Replacements in an antibody Fv against a bacterial plasmid stabilization system protein

The target was a bacterial plasmid stabilization system protein, or possibly one domain of it: MKLNFMYEIRFSGAKAKKDFKNLLKKCNSNVKRRLEDRLKKSPYLSANYSDQLSKIEKKQAYFCYPLSGSNRILYIVIEEAKTVMIFFSGNDDAEQRFLKFHGKKKVNL

The starting Fv, numbered sequentially along each chain, was: VH: QVQLVQSGAEVKKPGSSVKVSCKASGYNFLYFEMHWVRQAPGQGLEWIGYISPADGETEYNQKFKDKATITADESTNTAYMELSSLRSEDTAVYYCAREGEGLAYWGQGTLVTVSS VL: DIQMTQSPSTLSASVGDRVTITCSASSSSYWFHWYQQKPGKAPKLLIYTVSNLESGVPARFSGSGSGTEFTLTISSLQPDDFATYYCHQRYNGLNTFGQGTKVEVK

This is the structural model for those sequences.
Amino acid sequence: MKLNFMYEIRFSGAKAKKDFKNLLKKCNSNVKRRLEDRLKKSPYLSANYSDQLSKIEKKQAYFCYPLSGSNRILYIVIEEAKTVMIFFSGNDDAEQRFLKFHGKKKVNL
Amino acid sequence: QVQLVQSGAEVKKPGSSVKVSCKASGYNFLYFEMHWVRQAPGQGLEWIGYISPADGETEYNQKFKDKATITADESTNTAYMELSSLRSEDTAVYYCAREGEGLAYWGQGTLVTVSS
Amino acid sequence: DIQMTQSPSTLSASVGDRVTITCSASSSSYWFHWYQQKPGKAPKLLIYTVSNLESGVPARFSGSGSGTEFTLTISSLQPDDFATYYCHQRYNGLNTFGQGTKVEVK
């Protein structure tokens, strides 16, 4: 038997939280349960997204959990706090705007 | 290297309010919850609530829901707890503590004394 | 809110004794921790997430849990271990401490 460590979900700011909740309104209960299980129990199993975001920002890994309709959730894992911090939720178009607006230096994680 | 430094002791009259500060250093303030815990003289530990500084989310012990207000100021790496409508039974040492896996880092405590 | 019953409230022991402190919780959450506190000092984390020893804590301290029952064990009590011990559980963001166990000289 192994004890399962669980993570808590937090957000990089109020907008990230609002966008995540709005995205979840479009999800059925099975999708929500699988997402919550991934983030709270096994967050490192999601795709490593660091190379897509920035090669200059190699200090920590960024993860992507894909959803339907090109939607995705981008997050980091703060292991010292057992926390998954979501910093983006949305589709591919919204992500491109997020990256252009914030630039590599303005992704504050 | 992680440090939590609290404001000094307070002596207050019943019915007044007090705001205790907890200045954090040595880590990324936005990454960790800050908890508040009280201990009345000769008594055990009582959890009051926490704040997640990144998004401002708070959670409170139901007992303190109308007594305590927890806030954070990212620009100064400082968490605050305000206690309202003070009564003599609110006399206690109030601690801030950073949550990670358990409360590993504690402030030195702030004694709040409420007396007529 | 989480209910927590810690026992015993007071325990008299001698150096070398095996000491066991128990908490009964209303939840089986793994976010369960043990703290030591000495007079005039802030609590010190001993055991986190049921059974993990915090850095710098002597190996004579151990934690375990099954269902809603959690235990702290000191295998051979030392003079530095006379103190008050608290359990703490987190469940759905709500946190509760046990009422404490004072371990004092017999």

All structures and changes in binding described here came from computation, not measurement.

The first variant changed heavy-chain phenylalanine 32 to tryptophan and glycine 100 to valine. Phe32 had rested against target Glu80 and Ala81, which Gly100 only grazed. Versus the starting design, the first template, it was predicted to bind worse. The variant had no reliable placement on the target; two larger side chains may have crowded the same patch.

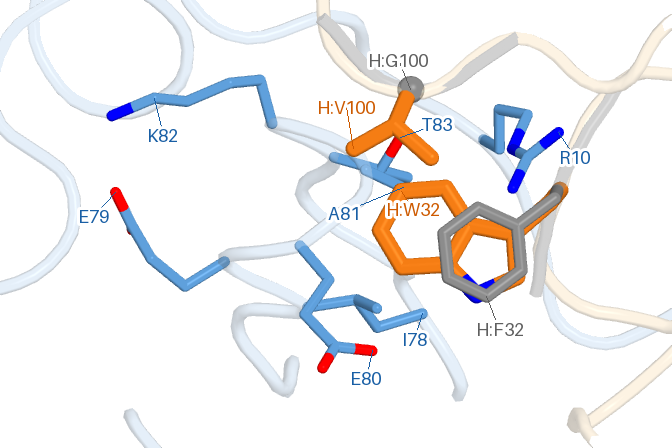
Heavy-chain phenylalanine 32 to tryptophan and glycine 100 to valine, overlaid on the template's pose near target Glu80 and Ala81, with old side chains gray, new ones orange and target residues blue. Only one of the repeated predictions is pictured each time, with dashes for its possible hydrogen bonds; the text goes by what most predictions agree on, which may be fewer bonds.

Next came heavy-chain glycine 100 to alanine alone, adding a methyl group beside target Glu80 and Ala81. My read of the prediction was a probable loss in affinity. The binding geometry was uncertain, leaving no contacts to explain it.

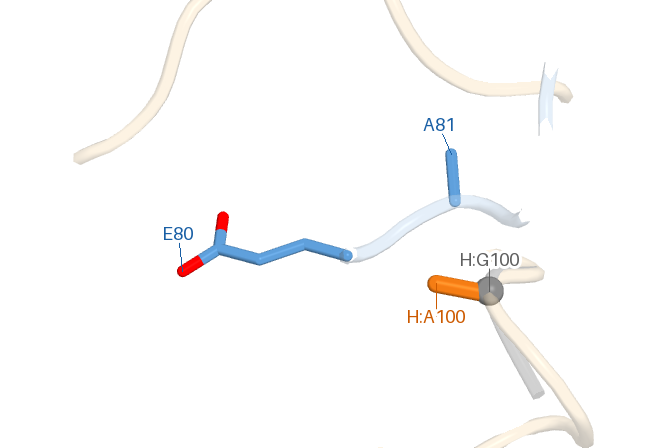
Heavy-chain glycine 100 to alanine, overlaid on the template's pose beside target Glu80 and Ala81.

Heavy-chain serine 52 to phenylalanine put a ring where the serine had just brushed target Arg10. Taken on its own, the replacement appeared to disfavor predicted binding. The model could not say where the ring sat, and the starting design remained the template.

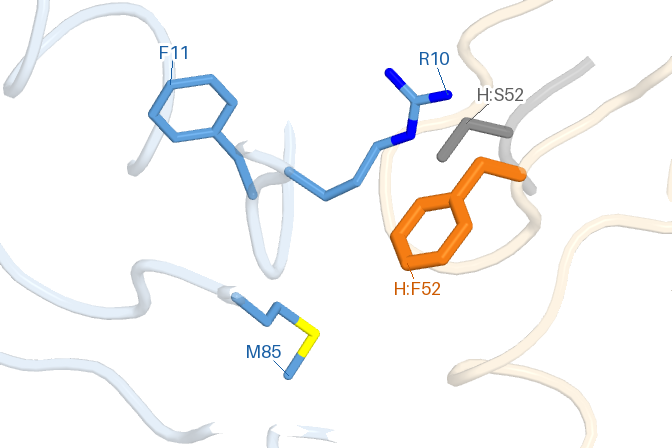
Heavy-chain serine 52 to phenylalanine, with target Arg10, Phe11 and Met85.

Heavy-chain glutamate 57 to proline was paired with light-chain tryptophan 31 to methionine. Glu57 had formed a salt bridge with target Lys17, and Trp31 had lain against target Met6 and Lys82. Predicted binding deteriorated, and no dependable complex emerged. Losing either the charge or the broad aromatic face could have been responsible.

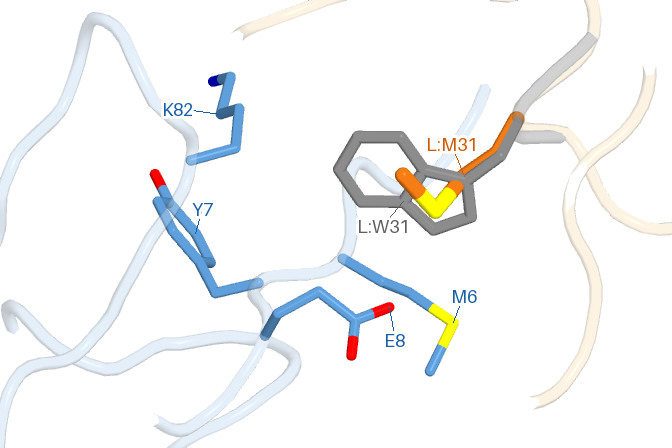
Light-chain tryptophan 31 to methionine, overlaid on the template's pose near target Met6 and Lys82.

Heavy-chain alanine 54 to valine enlarged a residue that touched target Ser12. Judged against the template, it conferred diminished binding in the model. Its pose was unresolved, but a branched side chain may have been too bulky there.

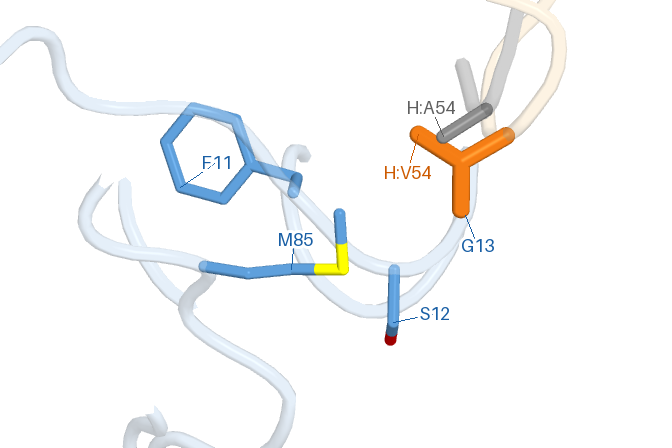
Heavy-chain alanine 54 to valine, with target Phe11, Ser12 and Gly13.

Heavy-chain glutamate 101 to glutamine neutralized a CDR-H3 residue that leaned on target Lys82. Versus the template, this variant was predicted to bind far better, and it became the new template. Gln101 still touched Lys82, while light-chain Trp31 lost contact with target Met6, so the contacts did not explain the gain. Removing a negative charge near target Glu80 may have relieved repulsion while preserving the side chain's shape.

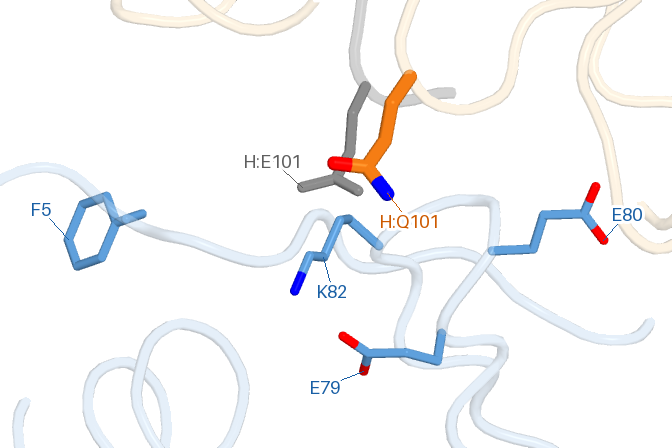
Heavy-chain glutamate 101 to glutamine, with target Glu79, Glu80 and Lys82.

The next variant combined heavy-chain alanine 54 to leucine, next to target Ser12, with glycine 100 to proline, next to target Glu80 and Ala81. I read the prediction as a probable large loss in affinity. No trustworthy pose was found. Leucine may have crowded its site, as suspected for valine, or proline may have distorted CDR-H3.

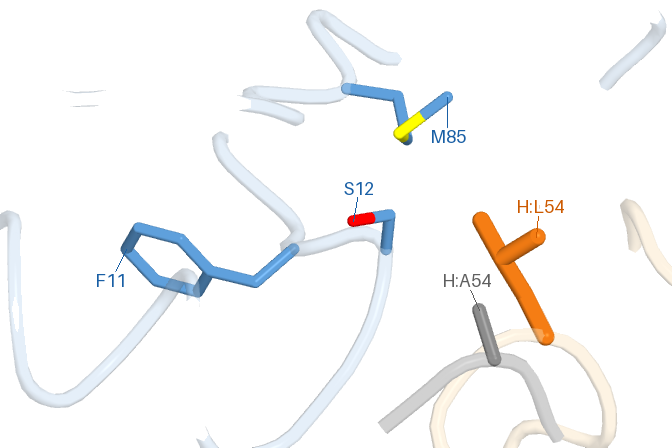
Heavy-chain alanine 54 to leucine, with target Phe11, Ser12 and Met85.

Heavy-chain aspartate 55 to serine came with arginine 98 to tyrosine. Asp55 had touched target Gly13, and Arg98 had made a salt bridge with target Glu80. Taken together, they appeared to disfavor predicted binding strongly. The complex could not be modelled with confidence. Tyrosine could not supply arginine's charge, a plausible cost, though the serine may also have contributed.

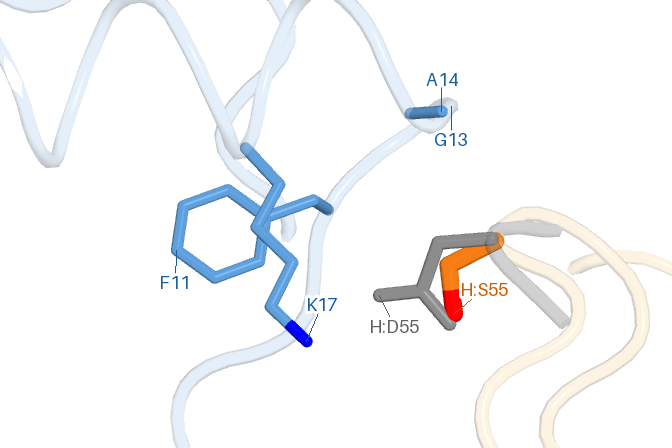
Heavy-chain aspartate 55 to serine, overlaid on the template's pose near target Gly13 and Lys17.

Heavy-chain glutamate 33 to aspartate was tried with glycine 100 to tyrosine. Glu33 had bridged to target Arg10 while lying near the like-charged target Glu8; Gly100 had skimmed Glu80 and Ala81. Computed binding deteriorated sharply, with no settled pose. The shorter acid might have fallen short of Arg10, or the ring might not have fitted.

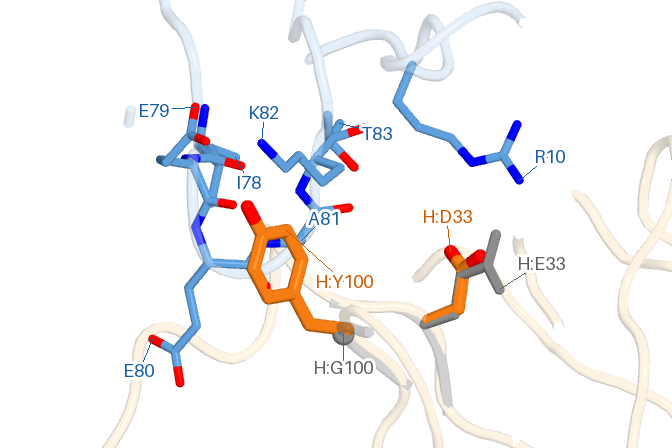
Heavy-chain glutamate 33 to aspartate and glycine 100 to tyrosine, overlaid on the template's pose near target Arg10, Glu80 and Ala81.

Another variant changed heavy-chain tyrosine 50 to phenylalanine and arginine 98 to valine. Tyr50 had hydrogen-bonded to target Arg10, and Arg98 had paired with target Glu80. Judged against the template, these conferred greatly diminished predicted binding. The docking was unreliable, but each replacement removed an interacting polar group, and either loss could have mattered.

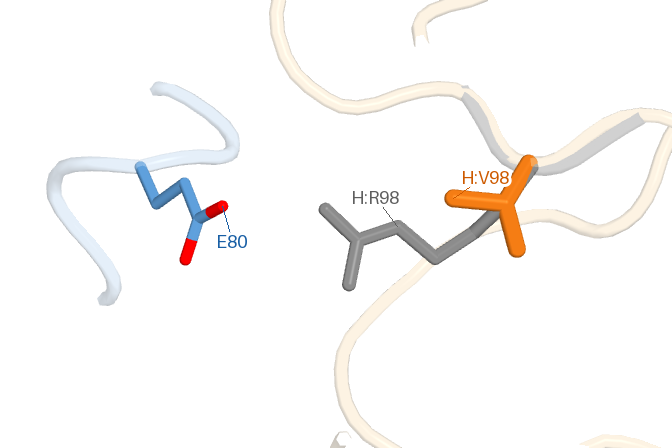
Heavy-chain arginine 98 to valine, overlaid on the template's pose beside target Glu80.

Heavy-chain glutamine 101 to arginine placed a positive charge on the residue touching target Lys82. Versus the template, it was expected to bind worse. Arg101 touched both Glu80 and Lys82, and light-chain Trp31 reached target Glu8, but heavy-chain Tyr50 lost its hydrogen bond to Arg10. The longer side chain may have shifted the interface, and its charge may have sat poorly beside Lys82.

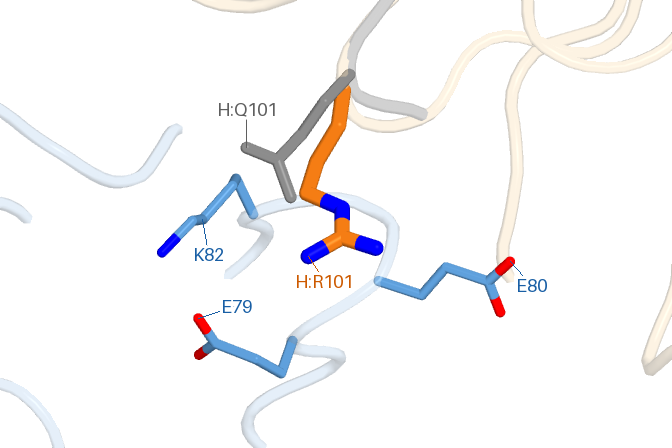
Heavy-chain glutamine 101 to arginine, with target Glu79, Glu80 and Lys82.

Heavy-chain glycine 100 to arginine, at the edge of target Glu80 and Ala81, accompanied light-chain tyrosine 30 to leucine, which had contacted target Asn4 in the starting design. My reading was a probable steep drop in predicted affinity. Without a credible pose the cause stayed open, though arginine may have been too large for position 100.

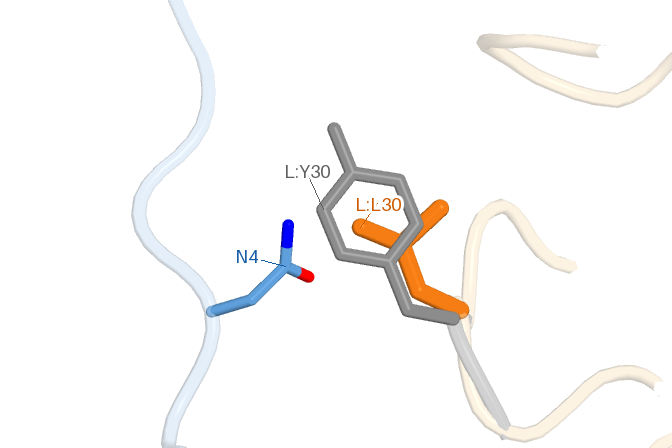
Light-chain tyrosine 30 to leucine, overlaid on the template's pose beside target Asn4.

Heavy-chain glutamate 57 to aspartate was then combined with glycine 100 to alanine. Glu57 had paired with target Lys17, and Gly100 had lightly touched Glu80 and Ala81. Together they appeared to favor predicted binding, and both entered the template. Asp57 kept the salt bridge, Ala100 settled against Glu80 and Ala81, and heavy-chain Gln101 gained a hydrogen bond to the Glu80 backbone. Alanine alone had hurt the starting design, so either its value depended on Gln101 or Asp57, or the aspartate supplied the gain.

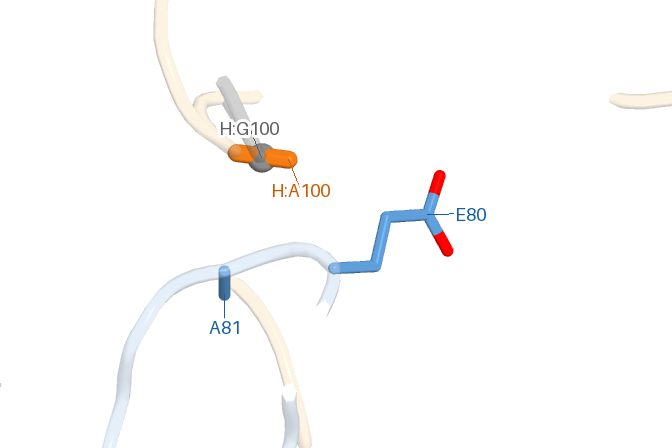
Heavy-chain glycine 100 to alanine, with target Glu80 and Ala81.

Light-chain glycine 93 to asparagine altered a CDR-L3 position with no consistent target contact. Modelled binding deteriorated, so the template was kept. Asn93 made only glancing contact with target Glu8 and Arg10, perhaps too little to offset the loss of glycine's backbone freedom.

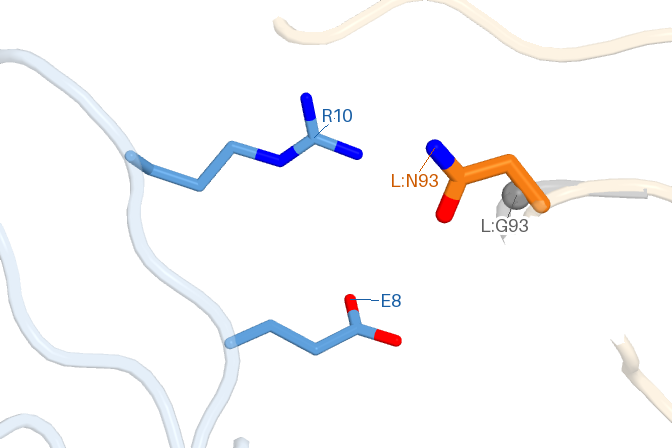
Light-chain glycine 93 to asparagine, with target Glu8 and Arg10.

Heavy-chain serine 52 to phenylalanine was combined with glutamate 99 to lysine. Ser52 had scarcely reached target Arg10, and Glu99 had no lasting target contact. Judged against the template, the pair conferred much improved predicted binding, and both were carried forward.

Phe52 lay against target Arg10 and Met85, while Lys99 formed a salt bridge with target Glu8 and a hydrogen bond to the Ala81 backbone. Heavy-chain Gln101 now bonded to Glu80 through its own backbone. Heavy-chain Ala100 lost contact with Ala81, and light-chain Tyr30 with target Phe5. The charge reversal plausibly suited Glu8, and the ring offered nonpolar surface to Met85. Neither could be credited separately, especially as Phe52 alone had set the starting design back.

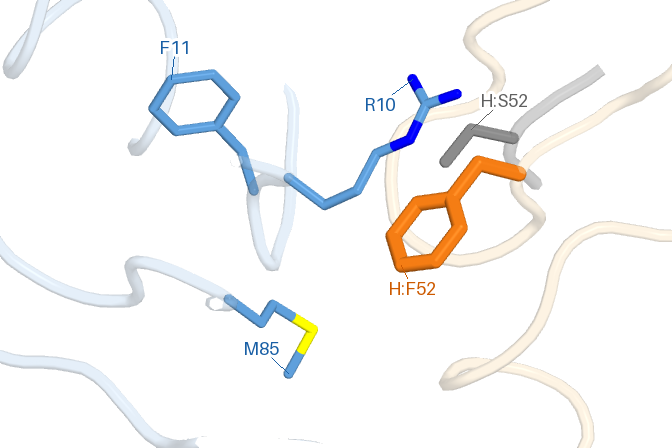
Heavy-chain serine 52 to phenylalanine, with target Arg10, Phe11 and Met85.

Heavy-chain aspartate 55 to isoleucine was joined by glutamine 101 to glutamate. Asp55 had touched target Gly13 and by now bridged to Lys17; Gln101 had touched Lys82 and bonded to the Glu80 backbone. Versus the template, the variant was predicted to bind worse, and neither replacement was kept. Ile55 contacted Gly13, Ala14 and Lys17 without a salt bridge, and Glu101 retained glutamine's contacts. Light-chain Tyr30 reached target Leu3, while heavy-chain Asp57 lost a salt bridge to Arg10. The lost charge pairs, the restored acid at 101, or both probably outweighed the added packing.

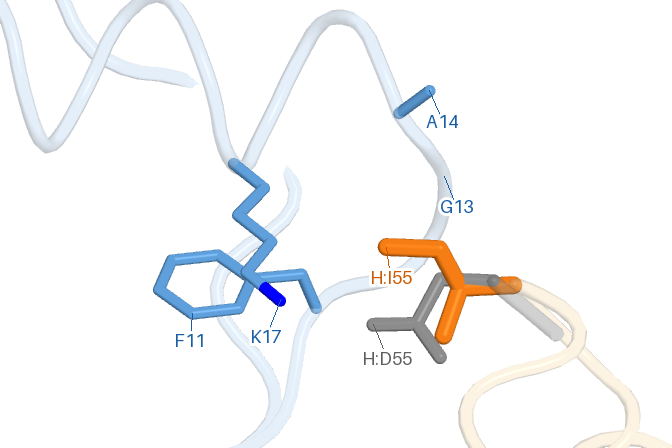
Heavy-chain aspartate 55 to isoleucine, with target Gly13, Ala14 and Lys17.

The best design carried heavy-chain Phe52, Asp57, Lys99, Ala100 and Gln101, had a confidently modelled interface, and was predicted to bind far better than the start: VH: QVQLVQSGAEVKKPGSSVKVSCKASGYNFLYFEMHWVRQAPGQGLEWIGYIFPADGDTEYNQKFKDKATITADESTNTAYMELSSLRSEDTAVYYCARKAQGLAYWGQGTLVTVSS VL: DIQMTQSPSTLSASVGDRVTITCSASSSSYWFHWYQQKPGKAPKLLIYTVSNLESGVPARFSGSGSGTEFTLTISSLQPDDFATYYCHQRYNGLNTFGQGTKVEVK

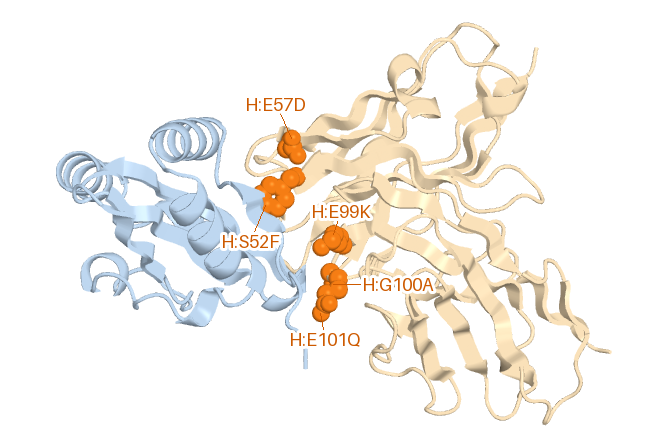
The final complex, with the target pale blue, the binder pale orange and side chains differing from the start as orange spheres.

For this target, the predictions favored matched charges, mostly from the heavy chain. Heavy-chain Glu33, Asp55 and Asp57 met the basic target residues Arg10 and Lys17, supported by Tyr50's hydrogen bond to Arg10. Heavy-chain Arg98 met target Glu80, while heavy-chain Lys99 and light-chain Arg90 met Glu8. Aromatics supplied the packing: heavy-chain Tyr31, Phe32 and Phe52 covered target Ile76, Ile78, Ala81 and Met85 between them, and light-chain Trp31 covered Met6 and Lys82.

The predictions also favored neutral glutamine at heavy-chain 101, small residues at heavy-chain 54 and 100, and glycine at light-chain 93. They argued against either charge at 101, bulk at 54 or 100, and giving up salt bridges, although much of that evidence came from paired replacements. Phe52 and Ala100 were favored only in combination with other replacements.